The target is a DUF982 domain-containing protein from Chelativorans, possibly just one domain of it. The binder is an antibody Fv with a heavy chain (HC) and a light chain (LC).

Target sequence: MKEKRWSEKVSVQGEGDIIFDIVSVRQAAEFLILHWPEAHSGSWKHVHAQTACLDVLEGKRDAEDARRAFLEAAEEAGILSS

Starting antibody: VH: EVQLVESGGGLVQPKGSLKLSCAASGFTFSLYEMNWVRQAPGKGLEWVARIRIEAKNYVTYYADSVKDRFTISRDDSQSMLYLQMNNLKTEDTAMYYCVRIDLAYWGQGTSVTVSS VL: DIQMTQSPASLSASVGETVTITCRASGNIGNDVAWFQQKQGKSPQLLVYNADYLMDGVPSRFSGSGSGTQYSLKINSLQPEDFGSYYCQHLSESSVTFGGGTKLEIK

The two are predicted to dock like this:
């Protein structure tokens, strides 16, 4: 399965202080769907990031657009890691 | 391109039943949560129901106005969304839209009229 | 459940004018607000999400703003194609709530 890698990794904090290094659109989509913090699930930025990533995997959107959407959703959720 | 095509609307008597269908194409339907939204003649938009994907166990949500009367369902193998409407009331008269989770893609709608 | 109170219910304006439509939420909704345009006989179109993010292809004369419980859609330099109905909308994990709508008529 193709990963659709993007330019720079995005590090996000999951459950239990586990850090995930997201390097591809597929990894981002899985994190958005399966590992998103419940307190921030279903927001507009979360929904947009999910659909942006899915659109990339279907060849309909640029990977860097999805990366930007993912960053914005992760910032809103307070899970970005330096 | 993304297309959503609703069907199954019509004229029905109060307390009757009707099942709406929505055929999806141009995207991988099974990966997207879906909604039904309705609009009574001359009135505003009203959300009706939402269904999640397999990874989220197909969990469903309903507006209070339709809860226990309407059932949203999906068939991912056929890329179809459904709305089973039971015990219909005159206030259910509306255009019914099939809408993707991001609310950026809407079908053209199918008309339901509940009248005696 | 969050209720969205939209005002005005109708608005008449001339081409070239600037108009503002307001939506008030019954509680703090954290910018989870979108704006839709619906032309007569057509399906709604998403213009703005997350309070102030413009959808691709939407003219820059449209802008969203607000925070907390009060949000606005502004249309600068109205064009003939801008008339129709406008709806604010709140999105949550379990529900979708629309405002009552504003009918914008070009004078």
């Amino acid at each position: 399965m193709k990963e659709k890698r993007w330019s720079e990794k995005v590090s996000v904090q999951g459950e239990g202080d586990i850090i995930f290094d997201i390097v591809s659109v597929r990894q981002a989509a899985e994190f958005l769907i399966l590992h998103w913090p419940e307190a921030h699930s279903g927001s507009w930025k979360h929904v947009h990031a999910q659909t942006a990533c899915l659109d990339v995997l279907e060849g309909k959107r640029d990977a860097e657009d999805a990366r930007r959407a993912f960053l914005e959703a992760a910032e809103e959720a307070g899970i970005l890691s330096s | 391109e993304v297309q959503l095509v609703e069907s199954g609307g019509g004229l029905v008597q109060p307390k009757g039943s009707l099942k709406l269908s929505c055929a999806a194409s141009g995207f991988t339907f099974s990966l997207y949560e879906m909604n039904w939204v309705r609009q009574a003649p001359g009135k505003g938009l009203e959300w009706v129901a939402r269904i999640r994907i397999e990874a989220k166990n197909y969990v469903t949500y309903y507006a209070d106005s339709v809860k226990d009367r309407f059932t949203i369902s999906r068939d991912d193998s056929q890329s179809m969304l459904y709305l089973q409407m039971n015990n219909l009331k005159t206030e259910d008269t509306a255009m019914y839209y099939c809408v993707r989770i991001d609310l950026a893609y809407w079908g053209q709608g199918t008309s339901v009229t509940v009248s005696s | 459940d969050i209720q969205m109170t939209q005002s005005p219910a109708s608005l008449s304006a001339s081409v070239g004018e600037t108009v503002t439509i307001t939506c008030r939420a019954s509680g703090n909704i954290g910018n989870d607000v979108a704006w839709f345009q619906q032309k007569q006989g057509k399906s709604p179109q998403l213009l703005v999400y997350n309070a102030d993010y413009l959808m691709d292809g939407v003219p820059s004369r449209f802008s969203g703003s607000g925070s907390g419980t009060q949000y606005s859609l502004k249309i600068n330099s109205l064009q003939p194609e801008d008339f129709g109905s406008y709806y604010c909308q709140h999105l949550s994990e379990s529900s979708v709530t629309f405002g009552g709508g504003t009918k914008l008529e070009i004078k």

The site is mostly helical. It includes target Trp44, Lys45, Val47, His48, Thr51, Leu54 and Glu58, along with Ile33, Glu72 and Glu76, while loops contribute Ser41, Gly42, Ser43 and Lys60. Numbering is sequential along each chain, and residues labelled HC or LC belong to the antibody. However believable they look, the structures and binding effects here are computed, not measured.

Each step modifies the current lead, the best design up to that point.

## Step 1: LC 49 and 91

Problem: What does LC p.Tyr49Gln + p.Leu91Tyr, in the framework and CDR-L3, do to the starting design?

Solution: Computed binding goes down sharply. Both positions still touch target Trp44, but LC 49 loses its packing and hydrogen bond with target His48, and LC 91 loses target Val47. LC Gln89 also lets go of target Trp44. Either mutation could be responsible, and neither is kept.

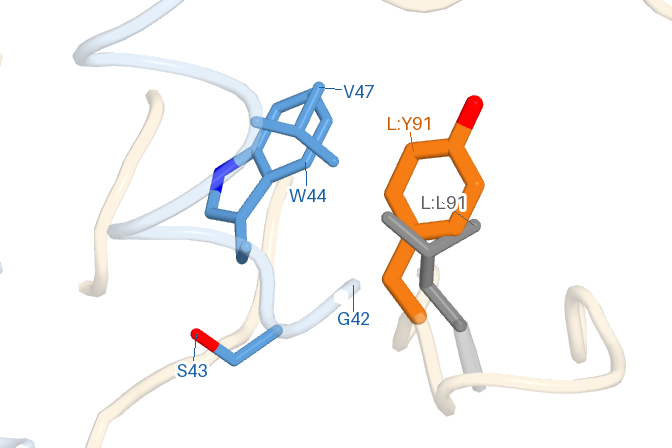
LC p.Leu91Tyr, with the old side chain gray, the new one orange, and target Gly42, Ser43, Trp44 and Val47 blue. In every panel, a dashed line is a polar contact in that particular model; the text goes by what most predictions agree on, which may be fewer bonds.

## Step 2: LC 93

Problem: How does LC p.Glu93Gln in CDR-L3 fare?

Solution: It is expected to enhance affinity. The glutamate rests against target Ser41 but lies near the negative charge of target Glu38. Glutamine, similar in size but neutral, keeps the contact and probably relieves the repulsion. This design becomes the current lead.

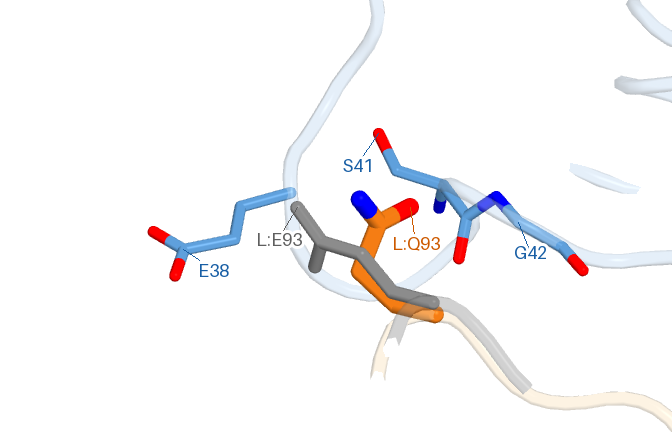
LC p.Glu93Gln beside target Glu38, Ser41 and Gly42.

## Step 3: LC 32

Problem: What follows from LC p.Asp32Tyr in CDR-L1?

Solution: The design ranks far lower and is dropped. Tyrosine stays against target Ser43 and replaces a like-charge pairing with target Glu76 by packing and a hydrogen bond. However, the aspartate's hydrogen bond to the target Trp44 backbone disappears, as do the contacts of HC Lys56 with target Ile33 and LC Leu91 with target Val47. The bulky ring may shift the whole interface.

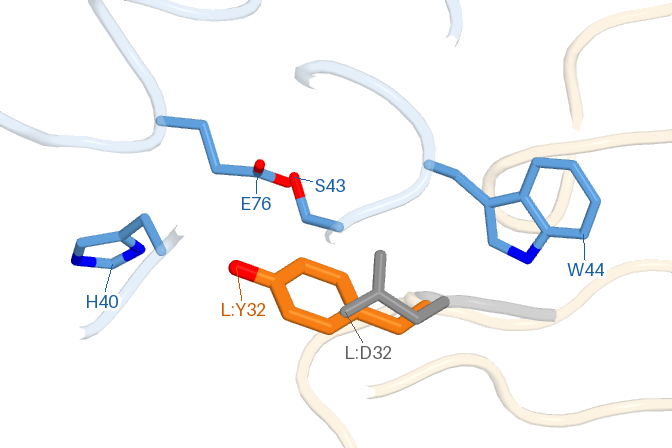
LC p.Asp32Tyr with target His40, Ser43, Trp44 and Glu76.

## Step 4: HC 32

Problem: Where does HC p.Tyr32Leu in CDR-H1 leave the design?

Solution: Computed binding is essentially unchanged. Leucine lies against target Thr51 and Leu54 just as tyrosine does, suggesting that this patch needs nonpolar contact more than an aromatic ring. The current lead keeps its tyrosine.

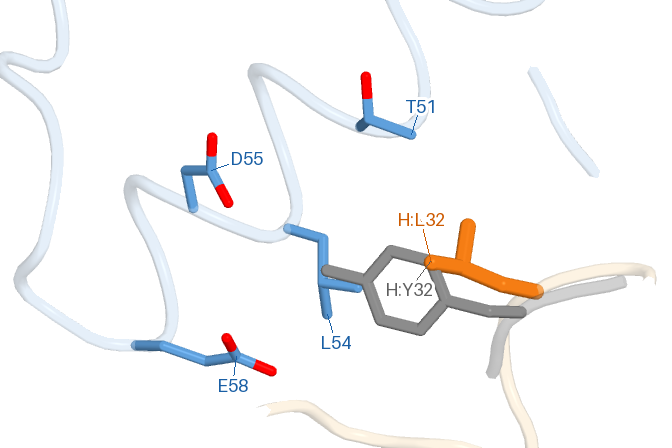
HC p.Tyr32Leu near target Thr51, Leu54, Asp55 and Glu58.

## Step 5: LC 34

Problem: Does LC p.Ala34Phe in CDR-L1 help or hurt?

Solution: It is predicted to be severely damaging, so alanine stays. The alanine's methyl group already touches target Trp44, and there may be no room for a ring. The prediction gives no reliable arrangement for the mutant, so crowding remains an inference.

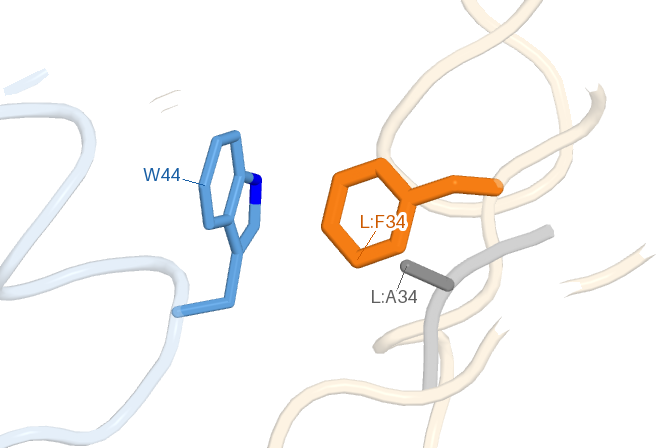
LC p.Ala34Phe next to target Trp44.

## Step 6: HC 103

Problem: What is the effect of HC p.Leu103Ile in CDR-H3?

Solution: It comes out far behind in the prediction and is set aside. Both isomers contact target Trp44, though elsewhere LC Tyr53 loses a hydrogen bond to target Glu72. Branching nearer the backbone may alter the fit, but the contacts do not really explain so large a drop.

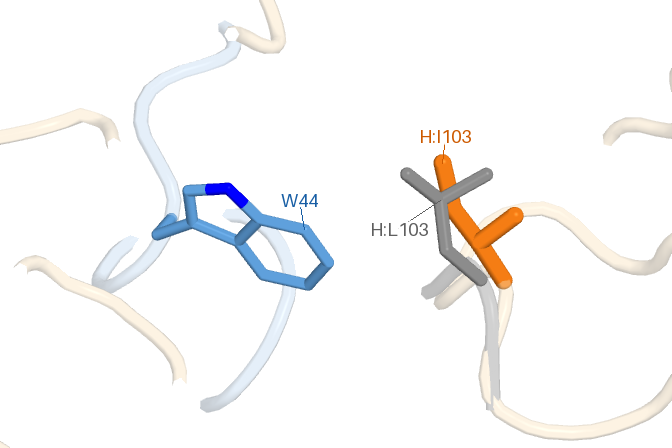
HC p.Leu103Ile alongside target Trp44.

## Step 7: HC 31 and LC 92

Problem: How does HC p.Leu31His + LC p.Ser92Leu, in CDR-H1 and CDR-L3, compare with the current lead?

Solution: The pair ranks lower and is not kept. HC 31 still meets target Leu54, LC 92 still only grazes target Gly42, and HC Tyr32 even gains a hydrogen bond to target Asp55. Polar histidine may suit its nonpolar neighbour less well, or the new leucine may be left exposed, but the contacts settle neither idea.

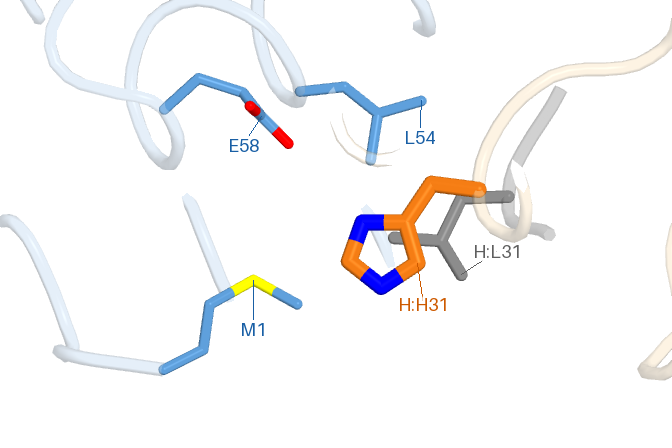
HC p.Leu31His with target Met1, Leu54 and Glu58.

## Step 8: HC 53

Problem: What happens with HC p.Ile53Glu in CDR-H2?

Solution: It is expected to reduce affinity greatly, and isoleucine is retained. The original side chain only brushes target Ile33, and the mutant cannot be placed with confidence. A charge beside that nonpolar residue may be costly, although so slight a contact is thin evidence.

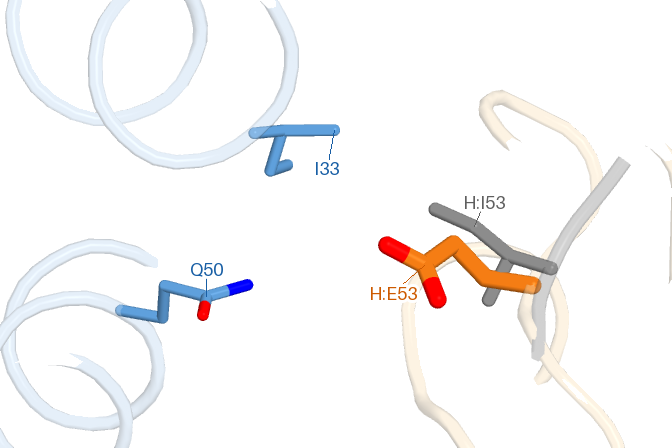
HC p.Ile53Glu near target Ile33 and Gln50.

## Step 9: HC 28 and 102

Problem: Which way does HC p.Thr28Arg + p.Asp102Lys, in CDR-H1 and CDR-H3, move the prediction?

Solution: Computed binding goes down steeply, and both are discarded. In the current lead, HC Thr28 hydrogen-bonds to target Glu58 through both backbone and side chain, while HC Asp102 sits against target Thr51. Long, positive side chains may not fit these close contacts, but the mutant's structure is uncertain and the two effects cannot be separated.

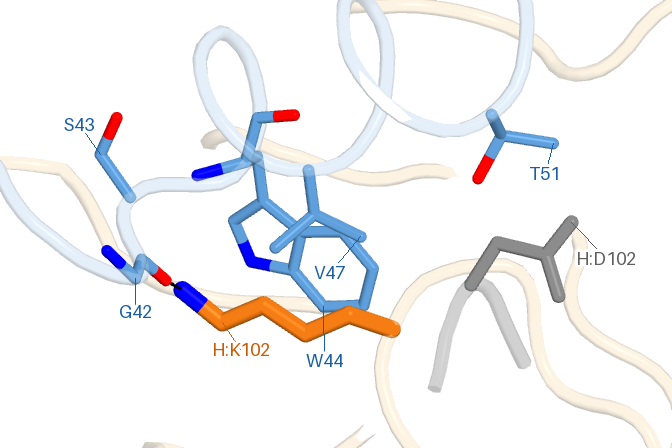
HC p.Asp102Lys with target Gly42, Ser43, Trp44, Val47 and Thr51.

## Step 10: LC 32

Problem: What follows from LC p.Asp32Asn in CDR-L1?

Solution: It is predicted to be advantageous and joins the current lead. Asparagine preserves the contact with target Ser43 and the hydrogen bond to the target Trp44 backbone, while removing the negative charge near target Glu76. This apparently outweighs LC Tyr53 losing touch with target Lys45. Tyrosine also removes the charge in step 3, so size and the backbone bond probably make the difference.

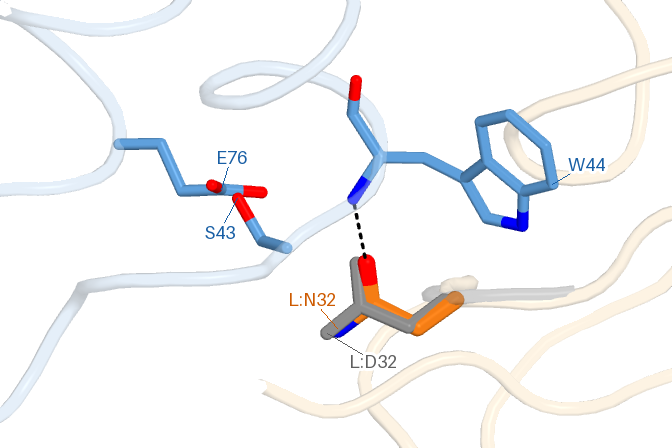
LC p.Asp32Asn beside target Ser43, Trp44 and Glu76.

## Step 11: HC 101 and 102

Problem: How does the design respond to HC p.Ile101Ser + p.Asp102Pro in CDR-H3?

Solution: It ranks much lower, so the current lead stands. HC Ile101 and Asp102 lie against target Val47 and Thr51 respectively, and no dependable structure emerges for their replacements. Proline restricts the backbone and could distort the loop, while serine gives up nonpolar surface. This step alone cannot tell those effects apart.

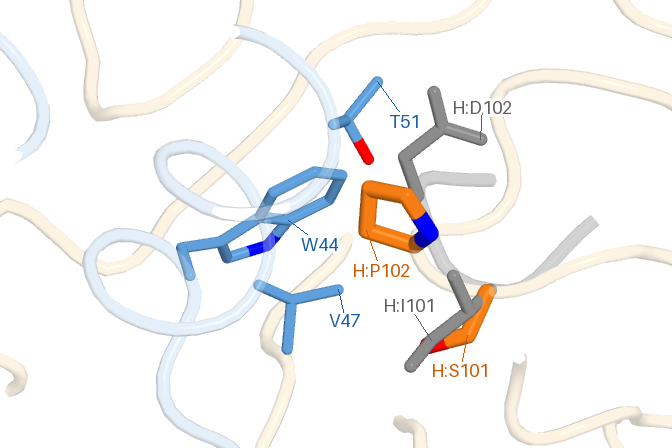
HC p.Ile101Ser + p.Asp102Pro with target Trp44, Val47 and Thr51.

## Step 12: HC 101 and LC 49

Problem: How does HC p.Ile101Ser + LC p.Tyr49Phe, in CDR-H3 and the framework, fare?

Solution: The pair comes out ahead in the prediction, and both are carried forward. LC Phe49 gives up the hydrogen bond to target His48 but keeps its ring against that residue and target Trp44. HC Ser101 scarcely reaches target Val47, which isoleucine covers. Elsewhere, LC Tyr53 regains target Lys45 and HC Tyr32 loses target Thr51.

The contacts do not clearly explain the gain, and neither mutation can claim it alone. Because serine is acceptable here, proline is the likelier culprit in step 11.

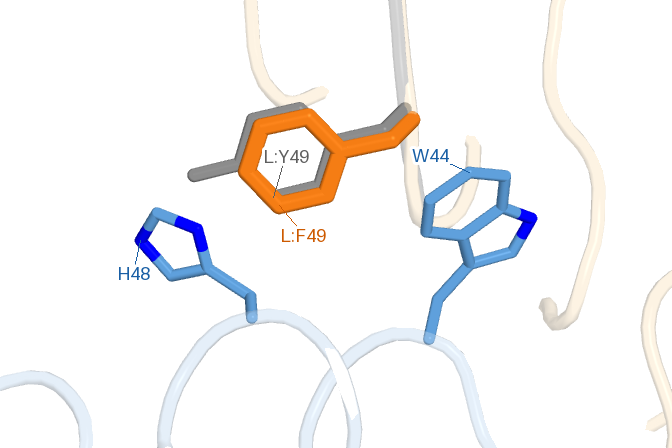
LC p.Tyr49Phe beside target Trp44 and His48.

## Step 13: HC 102 and LC 93

Problem: What does HC p.Asp102Asn + LC p.Gln93Thr, in CDR-H3 and CDR-L3, bring?

Solution: It is expected to reduce affinity substantially and is dropped. HC 102 still touches target Thr51. LC Gln93, which in the current lead rests on target Gly42 and hydrogen-bonds to its backbone, gives way to a threonine that bonds to the target Ser41 backbone instead. Either that shift or the lost charge at HC 102 could matter.

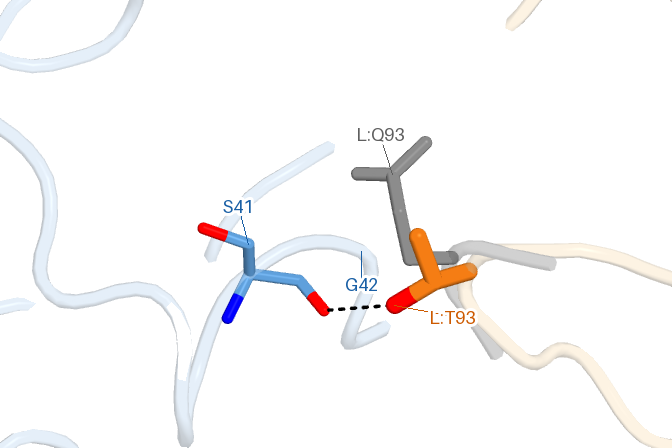
LC p.Gln93Thr near target Ser41 and Gly42.

## Step 14: HC 52

Problem: What is the effect of HC p.Arg52Gln in CDR-H2?

Solution: It is predicted to be tolerated, ranking about level, and is not adopted. Arginine only skims target Ser41 and glutamine makes no consistent contact, which fits a peripheral position. LC Gln93 also loses its contacts with target Gly42, suggesting that their loss alone does not explain step 13.

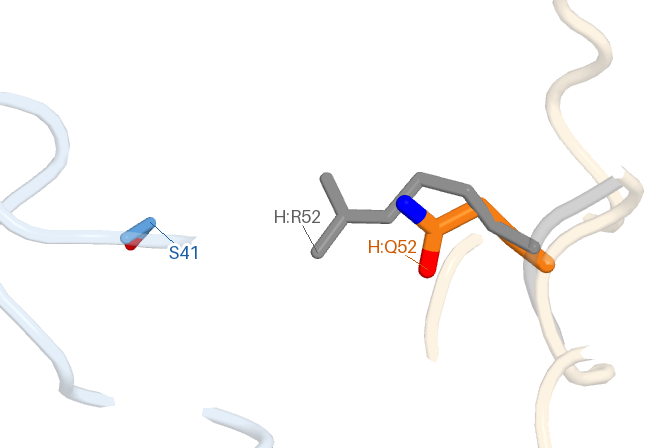
HC p.Arg52Gln with target Ser41.

## Step 15: LC 33 and 49

Problem: Does LC p.Val33Phe + p.Phe49Thr, in CDR-L1 and the framework, help or hurt?

Solution: It falls far behind in the prediction and is not kept. LC 33 hardly meets target Trp44 in either form. LC Thr49 still touches that tryptophan but loses target His48. LC Asn50 also loses target Trp44, and LC Tyr53 loses target Lys45 and Glu72. As in step 1, removing the ring at LC 49 is a plausible cause, but a second mutation clouds the comparison.

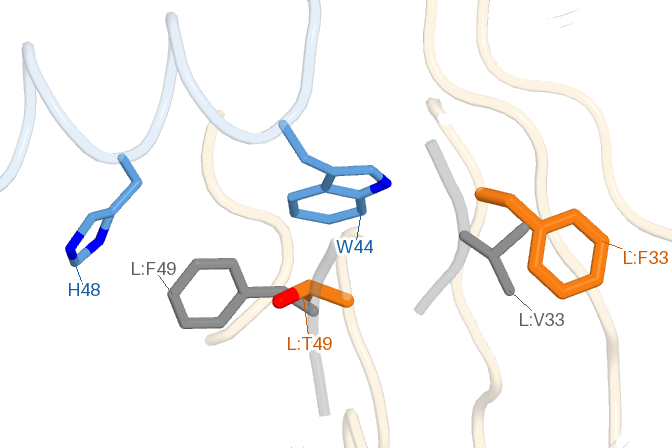
LC p.Val33Phe + p.Phe49Thr with target Trp44 and His48.

## What the target wants

The best design is the one from step 12, carrying HC p.Ile101Ser + LC p.Asp32Asn + LC p.Tyr49Phe + LC p.Glu93Gln. It ranks far higher than the start, and its interface is predicted with confidence.

Final antibody: VH: EVQLVESGGGLVQPKGSLKLSCAASGFTFSLYEMNWVRQAPGKGLEWVARIRIEAKNYVTYYADSVKDRFTISRDDSQSMLYLQMNNLKTEDTAMYYCVRSDLAYWGQGTSVTVSS VL: DIQMTQSPASLSASVGETVTITCRASGNIGNNVAWFQQKQGKSPQLLVFNADYLMDGVPSRFSGSGSGTQYSLKINSLQPEDFGSYYCQHLSQSSVTFGGGTKLEIK

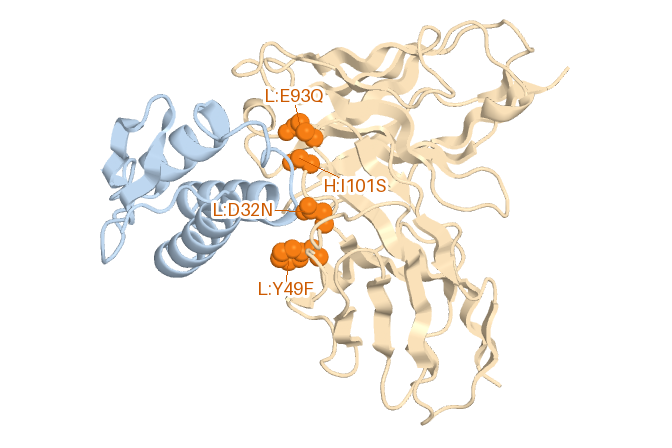
The final complex, with the target pale blue, the antibody pale orange and the side chains that differ from the start as orange spheres.

The predictions favor a close-fitting pocket around target Trp44, lined by HC Leu103 and LC Ala34, Leu46, Phe49, Asn50, Gln89 and Leu91. They prefer a small residue at LC 34, leucine over isoleucine at HC 103, and apparently an aromatic ring at LC 49 that also reaches target His48.

Near target Glu76 and Glu38, they favor neutral amides over acids at LC 32 and 93, with LC Asn32 keeping its bond to the target backbone. The best design also retains hydrogen bonds from HC Gly26, Thr28 and Lys56 to target Lys60, Glu58 and Ile33 respectively, and covers target Leu54 with HC Leu31 and Tyr32. Leucine serves about as well at HC 32.

The predictions argue against bulky rings at LC 32 or 34 and against glutamate at HC 53. They also support leaving HC Asp102 alone, since every design that replaces it ranks far lower, although each carries a second mutation.